# A helical minibinder for the photosynthetic reaction center cytochrome c subunit

Let us begin with the surface that the binder covered: a helical face where hydrophobic side chains lay beside several arginines, bordered by loops rich in small and polar residues. It belonged to our target, the cytochrome c subunit of a bacterial photosynthetic reaction center. All structures and binding outcomes here came from computation, with no experimental measurement behind them.

Target sequence: MSRALRHARWYCPLVLATALAVRTVAAVQSTPQPAPPPPAYDQARALSDLQRAIAGKEELPATEVFKNITQLKGATAGRLLRIMDFGYSRGLGVTCTHCHVAGEWERDDKTTKQTARDMSKMMGTINSELLKKIPNLKSTNPAVNCTTCHRGQTRPAQDLPAAGPGRGQEGR

Starting binder, 79 residues: MDKAYVERLLRKMQKILEEIKKKAKQYAKETNPKNKERIEDEIKVLEFEFNMIFNVLMEDKDPEVKAKLEMLREKAEKI

The two are predicted to dock like this:
Amino acid sequence: MSRALRHARWYCPLVLATALAVRTVAAVQSTPQPAPPPPAYDQARALSDLQRAIAGKEELPATEVFKNITQLKGATAGRLLRIMDFGYSRGLGVTCTHCHVAGEWERDDKTTKQTARDMSKMMGTINSELLKKIPNLKSTNPAVNCTTCHRGQTRPAQDLPAAGPGRGQEGR
Amino acid sequence: MDKAYVERLLRKMQKILEEIKKKAKQYAKETNPKNKERIEDEIKVLEFEFNMIFNVLMEDKDPEVKAKLEMLREKAEKI
């Protein structure tokens, strides 16, 4: 009677476990290498590429050359591109990818793009309505722009400038 | 700053003022409300670009560049 119970243990499920182990090893061996990281964004290259892409169309309305234009409706394609560079990029101290997915300029993937549209609407109201109501300004055509508040940073400074000779700040 | 780059930007500012002056005359003659609004939007964008280029060039330390910028500002105020 004791030999029959030993034979049942000898035909135990090791064969099934071996078959599963072989398949898992083969799957691991076929795993591809990770893709290399994407190249860093190059804004000078992106601007040059956009300038070439609109070559011969610079004087057309931006709404005829680009998709999803909701602000700057009076701009030509060439002028819109320059405003994005000097106004938004330079004025906020950011690259185009702060608001855009590179190469997909028309998409609304980033909330910062909508924030920039809302800021531009506020700027338009200040310039066309509010500043015009202030008497005795020294400028005959007063205006604000992105750098009036932002000065090359996404968050405008609210602090007083550091005290110093002639309001200068050294070494910071 | 690269002098050729500065000269290109100064020429662009001059062309913007010429275009603003031309569009201001068109605006005064236009009677269709939709066309007047379109011309006004075009002038606003021209003024925006002019002011942005002005700010870029004000960073140049050459006093000749600043003198040219002041001349362009004075021309703009006469429009």

The binder's second helix made most of the starting contacts. Its V45, F48 and M52 covered a stretch running from the target's L72 past I83 to F86, while its E19, E49 and E59 formed salt bridges with target arginines. Each variant was built from, and compared with, the working design, meaning the best one up to that point.

## 1. V56Y

The first mutation, V56Y, was predicted to be neutral. Valine had rested against the target's F86; tyrosine kept that contact and also reached R90, forming a hydrogen bond. Elsewhere, the binder's N55 gained a hydrogen bond to the target's N145, but E59 lost its salt bridge to R90 and I53 left F86. Gains and losses may have cancelled, and we kept the starting design.

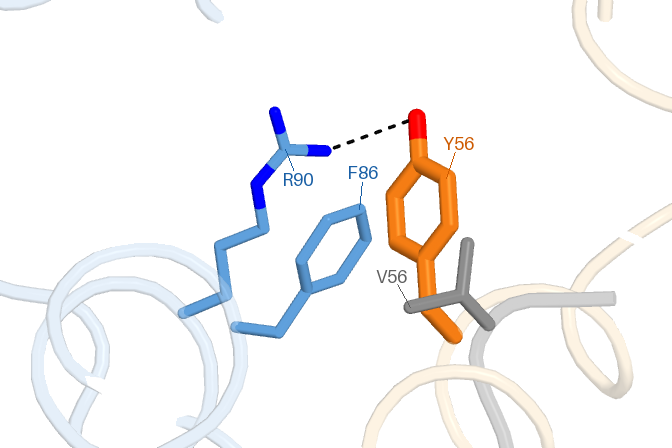
V56Y beside the target's F86 and R90, with the old side chain in gray, the new one in orange and target residues in blue. Here and below, any dashes link polar atoms that lie close in one sampled model; the discussion ignores those that don't recur across predictions.

## 2. E42Q and N51S

With E42Q and N51S together, the modelled interaction got stronger. Glutamine lay against the target's G74 just as glutamate had. At position 51, asparagine had only grazed the target's N145, whereas the shorter serine hydrogen-bonded to it. The binder's V56 also reached R90, and E77, on the third helix, gained hydrogen bonds to the target's S139 and the backbone of T140.

A better polar fit along these loops was a plausible explanation, though neither mutation was tested alone. Both entered the working design.

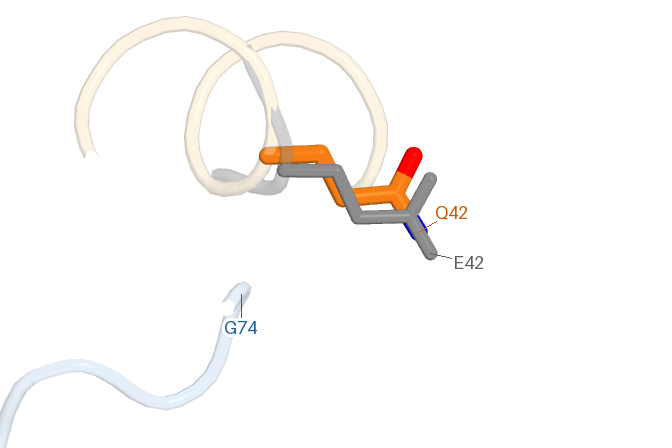
E42Q next to the target's G74.

## 3. I53H

Predicted affinity fell with I53H. Histidine still touched the target's F86, as isoleucine had, but the binder's V56 lost contact with R90, and a new hydrogen bond from N55 to the target's N145 did not compensate. Perhaps a polar ring suited the edge of this hydrophobic patch less well than an aliphatic side chain. Isoleucine stayed.

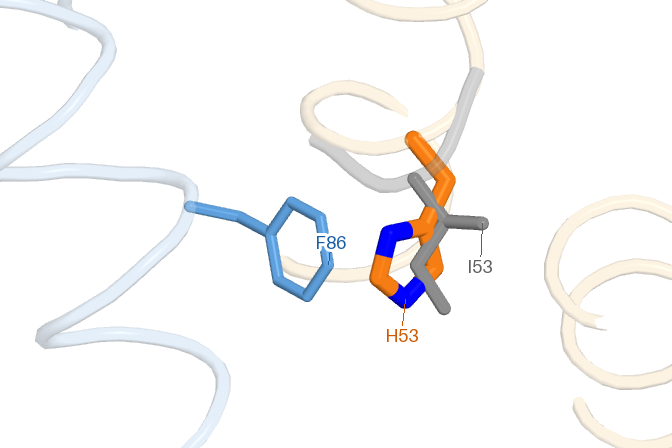
I53H beside the target's F86.

## 4. V45F and E49P

The variant carrying V45F and E49P was far less likely to bind, by the model. It could not be placed reliably on the target, so we had only the old contacts to reason from. V45 had nestled among the target's L72, G74, A75 and R79, and E49 had formed salt bridges with R79 and R82.

Phenylalanine may have been too large for that space. Proline removed the negative charge and, lacking a backbone amide hydrogen, could have disrupted the main binding helix. Either mutation might have been responsible, and both were discarded.

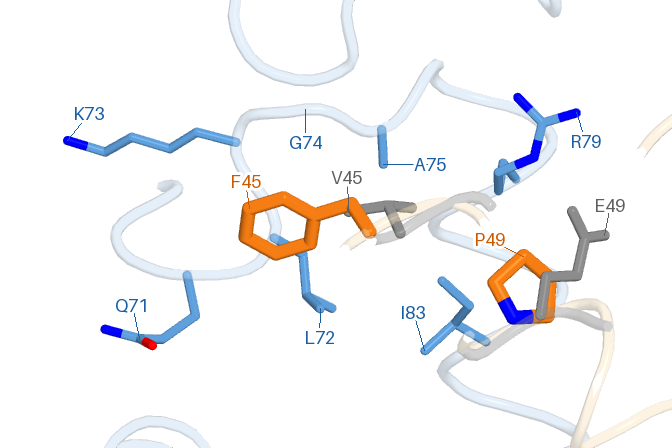
V45F and E49P, with the variant laid onto the earlier design's pose, near the target's L72, G74, A75, R79 and I83.

## 5. N55S

Next came N55S, which was predicted to be beneficial. Asparagine had hydrogen-bonded to the target's T147; serine reached both T147 and N145. The backbone of the binder's S51 gained a hydrogen bond to N145 as well, although I53 slipped away from F86.

Because this mutation came alone, we could credit it directly. A small hydroxyl side chain probably let the helix settle more snugly against this polar part of the target. S55 joined the working design.

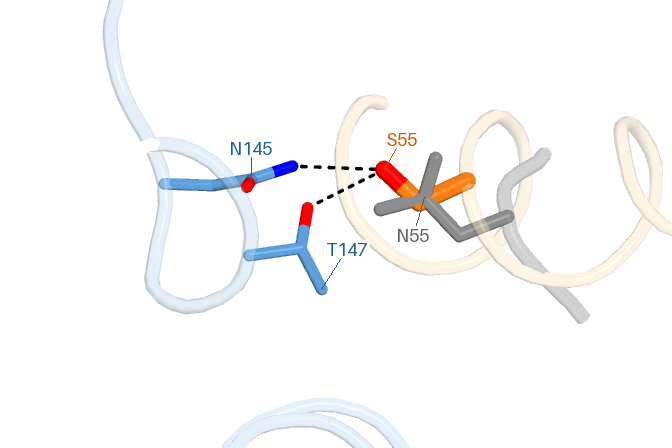
N55S with the target's N145 and T147.

## 6. A76L

A76L left predicted affinity about where it had been. Neither alanine nor leucine made a lasting target contact from this spot on the third helix, so the extra hydrophobic bulk apparently had nothing on the target to cover. We retained alanine.

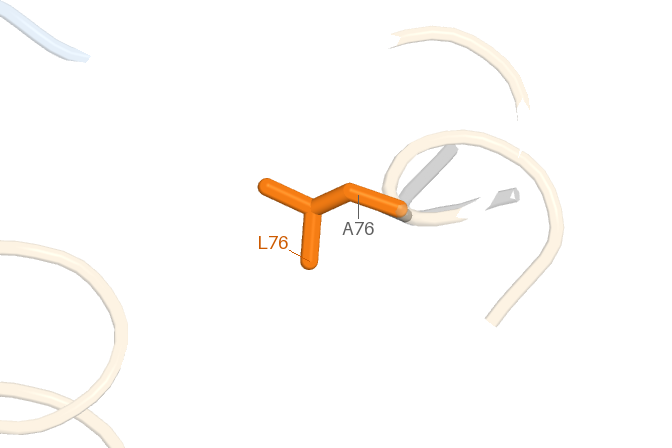
A76L, with no target residue close enough to be drawn.

## 7. E59L and E77N

The pair E59L and E77N was expected neither to help nor to hurt. Leucine gave up the salt bridge to the target's R90 and only brushed that residue. Asparagine at 77 lost the side-chain hydrogen bonds to S139 and T140, keeping the bond from its own backbone to T140. Meanwhile, the binder's M52 gained contact with T147.

Why did those losses cost so little? Exposed polar groups can pair with water instead, so the bonds may have offered little net benefit. The working design stayed as it was.

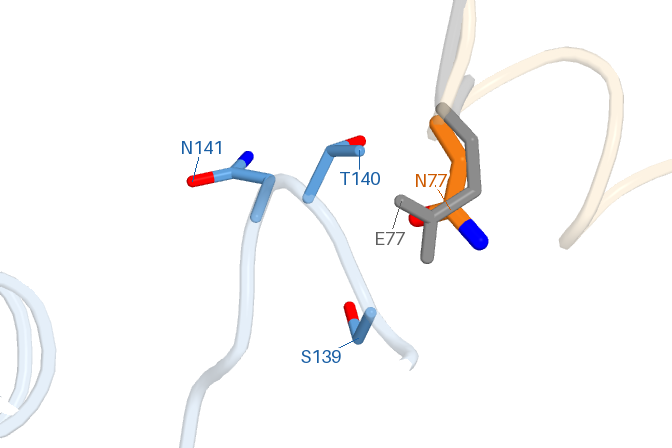
E77N near the target's S139, T140 and N141.

## 8. E47K and M52I

E47K with M52I made the binder more likely to bind, by the model. Lysine gave up glutamate's hydrogen bond to the target's N141, leaving only a glancing contact. Isoleucine kept methionine's contacts with F86, G87 and N145, but exchanged C146 for I83. The binder's I53 returned to F86, while E49 lay less closely against R82.

A compact, branched side chain may have fitted the hydrophobic patch better than flexible methionine. A contribution from lysine could not be excluded, however, and both mutations were carried forward.

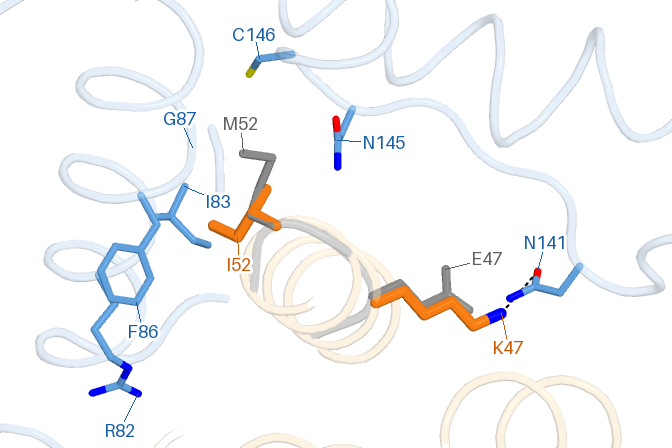
M52I and E47K with the target's R82, I83, F86, G87, N141, N145 and C146.

## 9. K29A

For K29A, the prediction was neutral. This position on the first helix had no persistent target contact before or after, which probably explained why removing its charge mattered so little. Lysine remained.

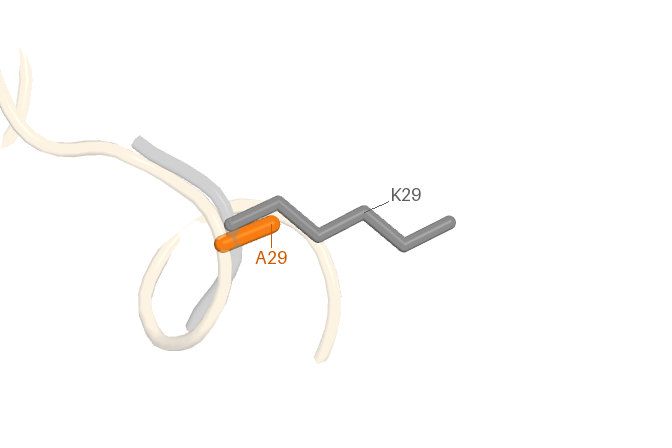
K29A, with no target residue near enough to be shown.

## 10. F48M

After F48M, the modelled interaction was about as strong as before. Methionine preserved phenylalanine's contacts with the target's L72, I83 and M123, while losing N145 and C146. This suggested that covering the hydrophobic cluster mattered more than having an aromatic ring. With no gain, we kept F48.

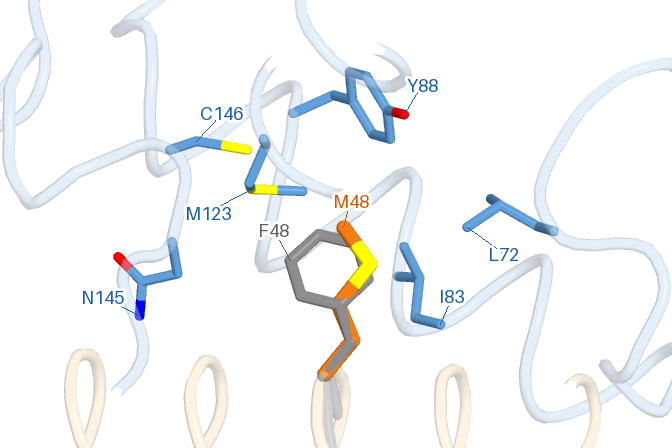
F48M among the target's L72, I83, Y88, M123, N145 and C146.

## 11. L46V

L46V, too, was predicted to be neutral. Both side chains leaned against the target's R79, although the binder's E49 lost contact with I83 in the variant. The smaller valine seemed sufficient beside the arginine, but offered no reason to replace leucine.

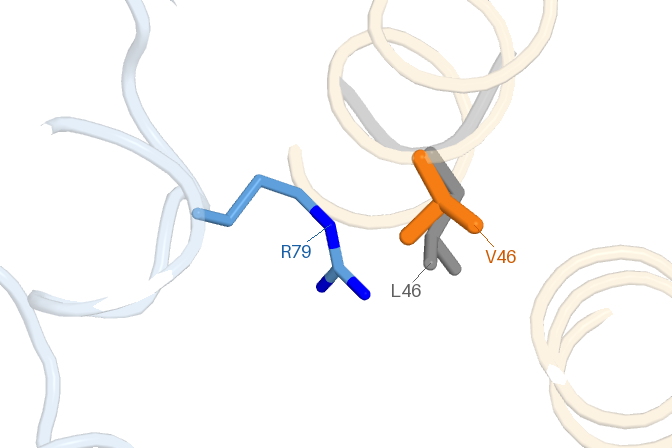
L46V beside the target's R79.

## 12. Y5L and E77D

Predicted affinity held steady with Y5L and E77D. Tyrosine had only skimmed the target's F86, and leucine made no lasting contact. The shorter aspartate kept the hydrogen bond to S139 and the one from its own backbone to T140, but lost the other bonds to T140 and N141.

Elsewhere, the backbone of the binder's A76 bonded to N141, while I52 left N145 and I53 left F86. The loop appeared to tolerate different bonding arrangements. Neither mutation was adopted.

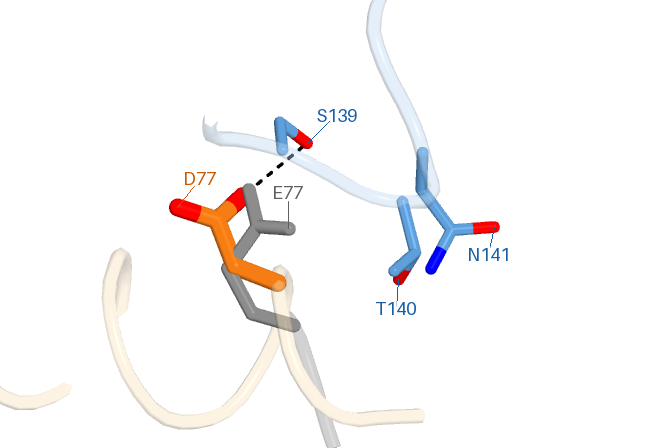
E77D with the target's S139, T140 and N141.

## 13. K12L and K44R

Together, K12L and K44R made binding no more or less likely, by the model. K12 had placed a positive charge near the target's R82, and leucine kept the contact without that repulsion. K44 had just reached the target's S128, while arginine found no steady partner. Removing the like charge might have seemed attractive, but a flexible lysine may already have avoided much of the penalty. Both lysines stayed.

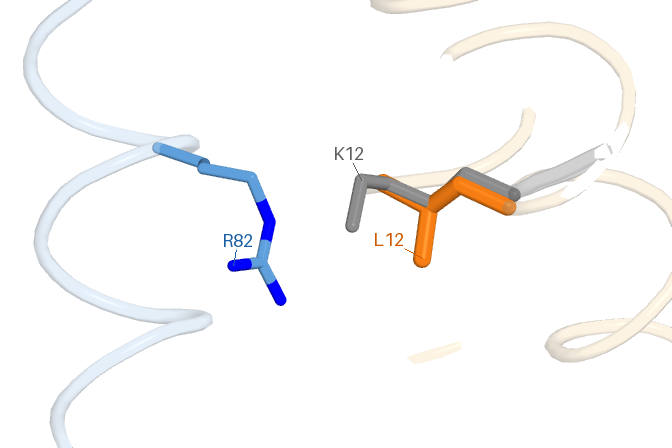
K12L next to the target's R82.

## 14. F48M and E77D

Combining F48M with E77D was predicted to be neutral. Methionine again covered the target's L72, I83 and M123 without reaching N145 or C146. Aspartate again held S139 and the backbone link to T140, with a sparser network than glutamate's. Even together, these losses appeared tolerable, and the working design was unchanged.

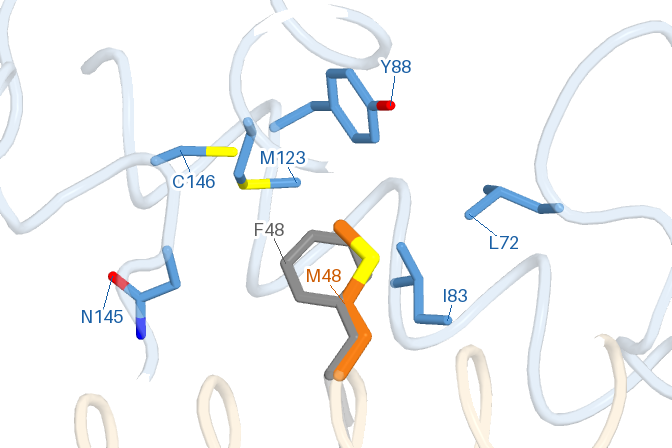
F48M with the target's L72, I83, Y88, M123, N145 and C146.

## 15. I52F and E77A

I52F paired with E77A was predicted to be deleterious. Phenylalanine retained isoleucine's contacts with the target's I83, F86, G87 and N145, and added C146. Alanine kept only its backbone hydrogen bond to T140.

Recall that the E77N variant had lost the same side-chain bonds with no predicted penalty. That pointed toward the bulky ring fitting poorly at 52, despite its added contact, although the two mutations were not separated. We dropped both.

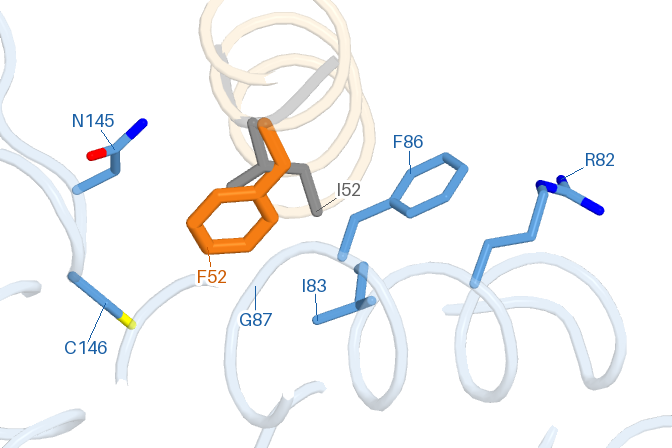
I52F among the target's R82, I83, F86, G87, N145 and C146.

## 16. F48M and E59Q

With F48M and E59Q, predicted affinity was essentially unchanged. Methionine once more covered L72, I83 and M123 in the target, giving up N145 and C146, and glutamine lost the salt bridge to R90. The binder's Y5 hydrogen-bonded to R90 instead, while V56 left R90 and E49 left I83. The salt bridge again seemed dispensable, but neither mutation was kept.

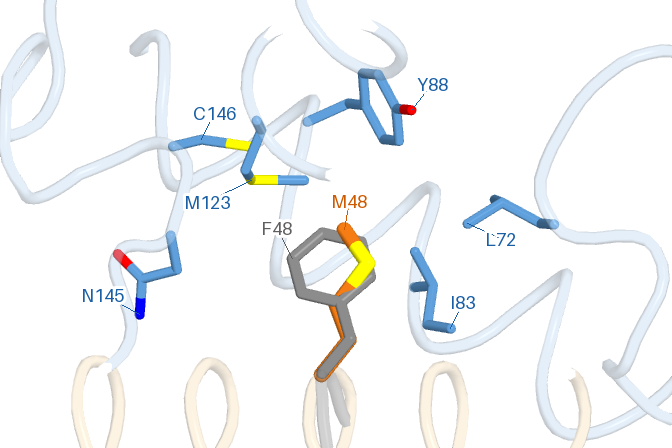
F48M beside the target's L72, I83, Y88, M123, N145 and C146.

## What this target wanted from a binder

The best design was variant 8, carrying E42Q, E47K, N51S, M52I and N55S. Its predicted binding was far stronger than that of the starting design, and its interface was modelled with confidence.

Final binder: MDKAYVERLLRKMQKILEEIKKKAKQYAKETNPKNKERIEDQIKVLKFEFSIIFSVLMEDKDPEVKAKLEMLREKAEKI

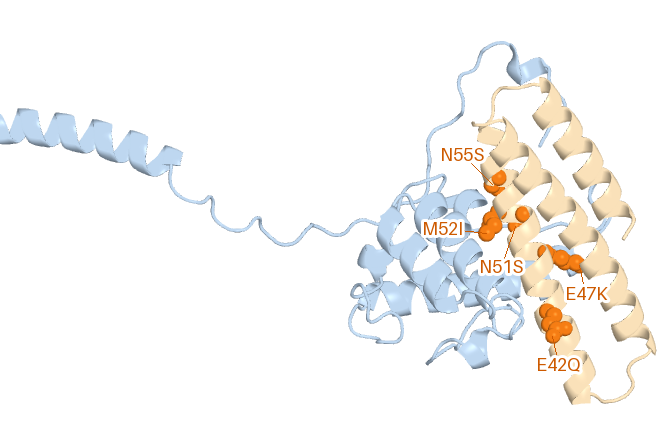
The final complex, with the target in pale blue, the binder in pale orange and side chains that differed from the start as orange spheres.

The predictions favored a hydrophobic stripe along the binder's second helix: valine at 45 by the target's L72 and G74, phenylalanine or methionine at 48 against I83 and M123, and isoleucines at 52 and 53 by F86. Beside it, they favored serines at 51 and 55 facing N145, with the clearest evidence at 55. Binder glutamates at 19 and 49 paired with R79, and E49 also with R82, though their individual worth was not isolated.

Positions 46, 56, 59 and 77 tolerated some substitution, and mutations away from the interface brought no predicted gain. The predictions argued against histidine at 53 and, more tentatively because they came in pairs, against bulky rings at 45 or 52 and proline at 49. Overall, they favored an intact helix with well-fitted hydrophobic side chains and small hydrogen-bonding residues facing the target's N145.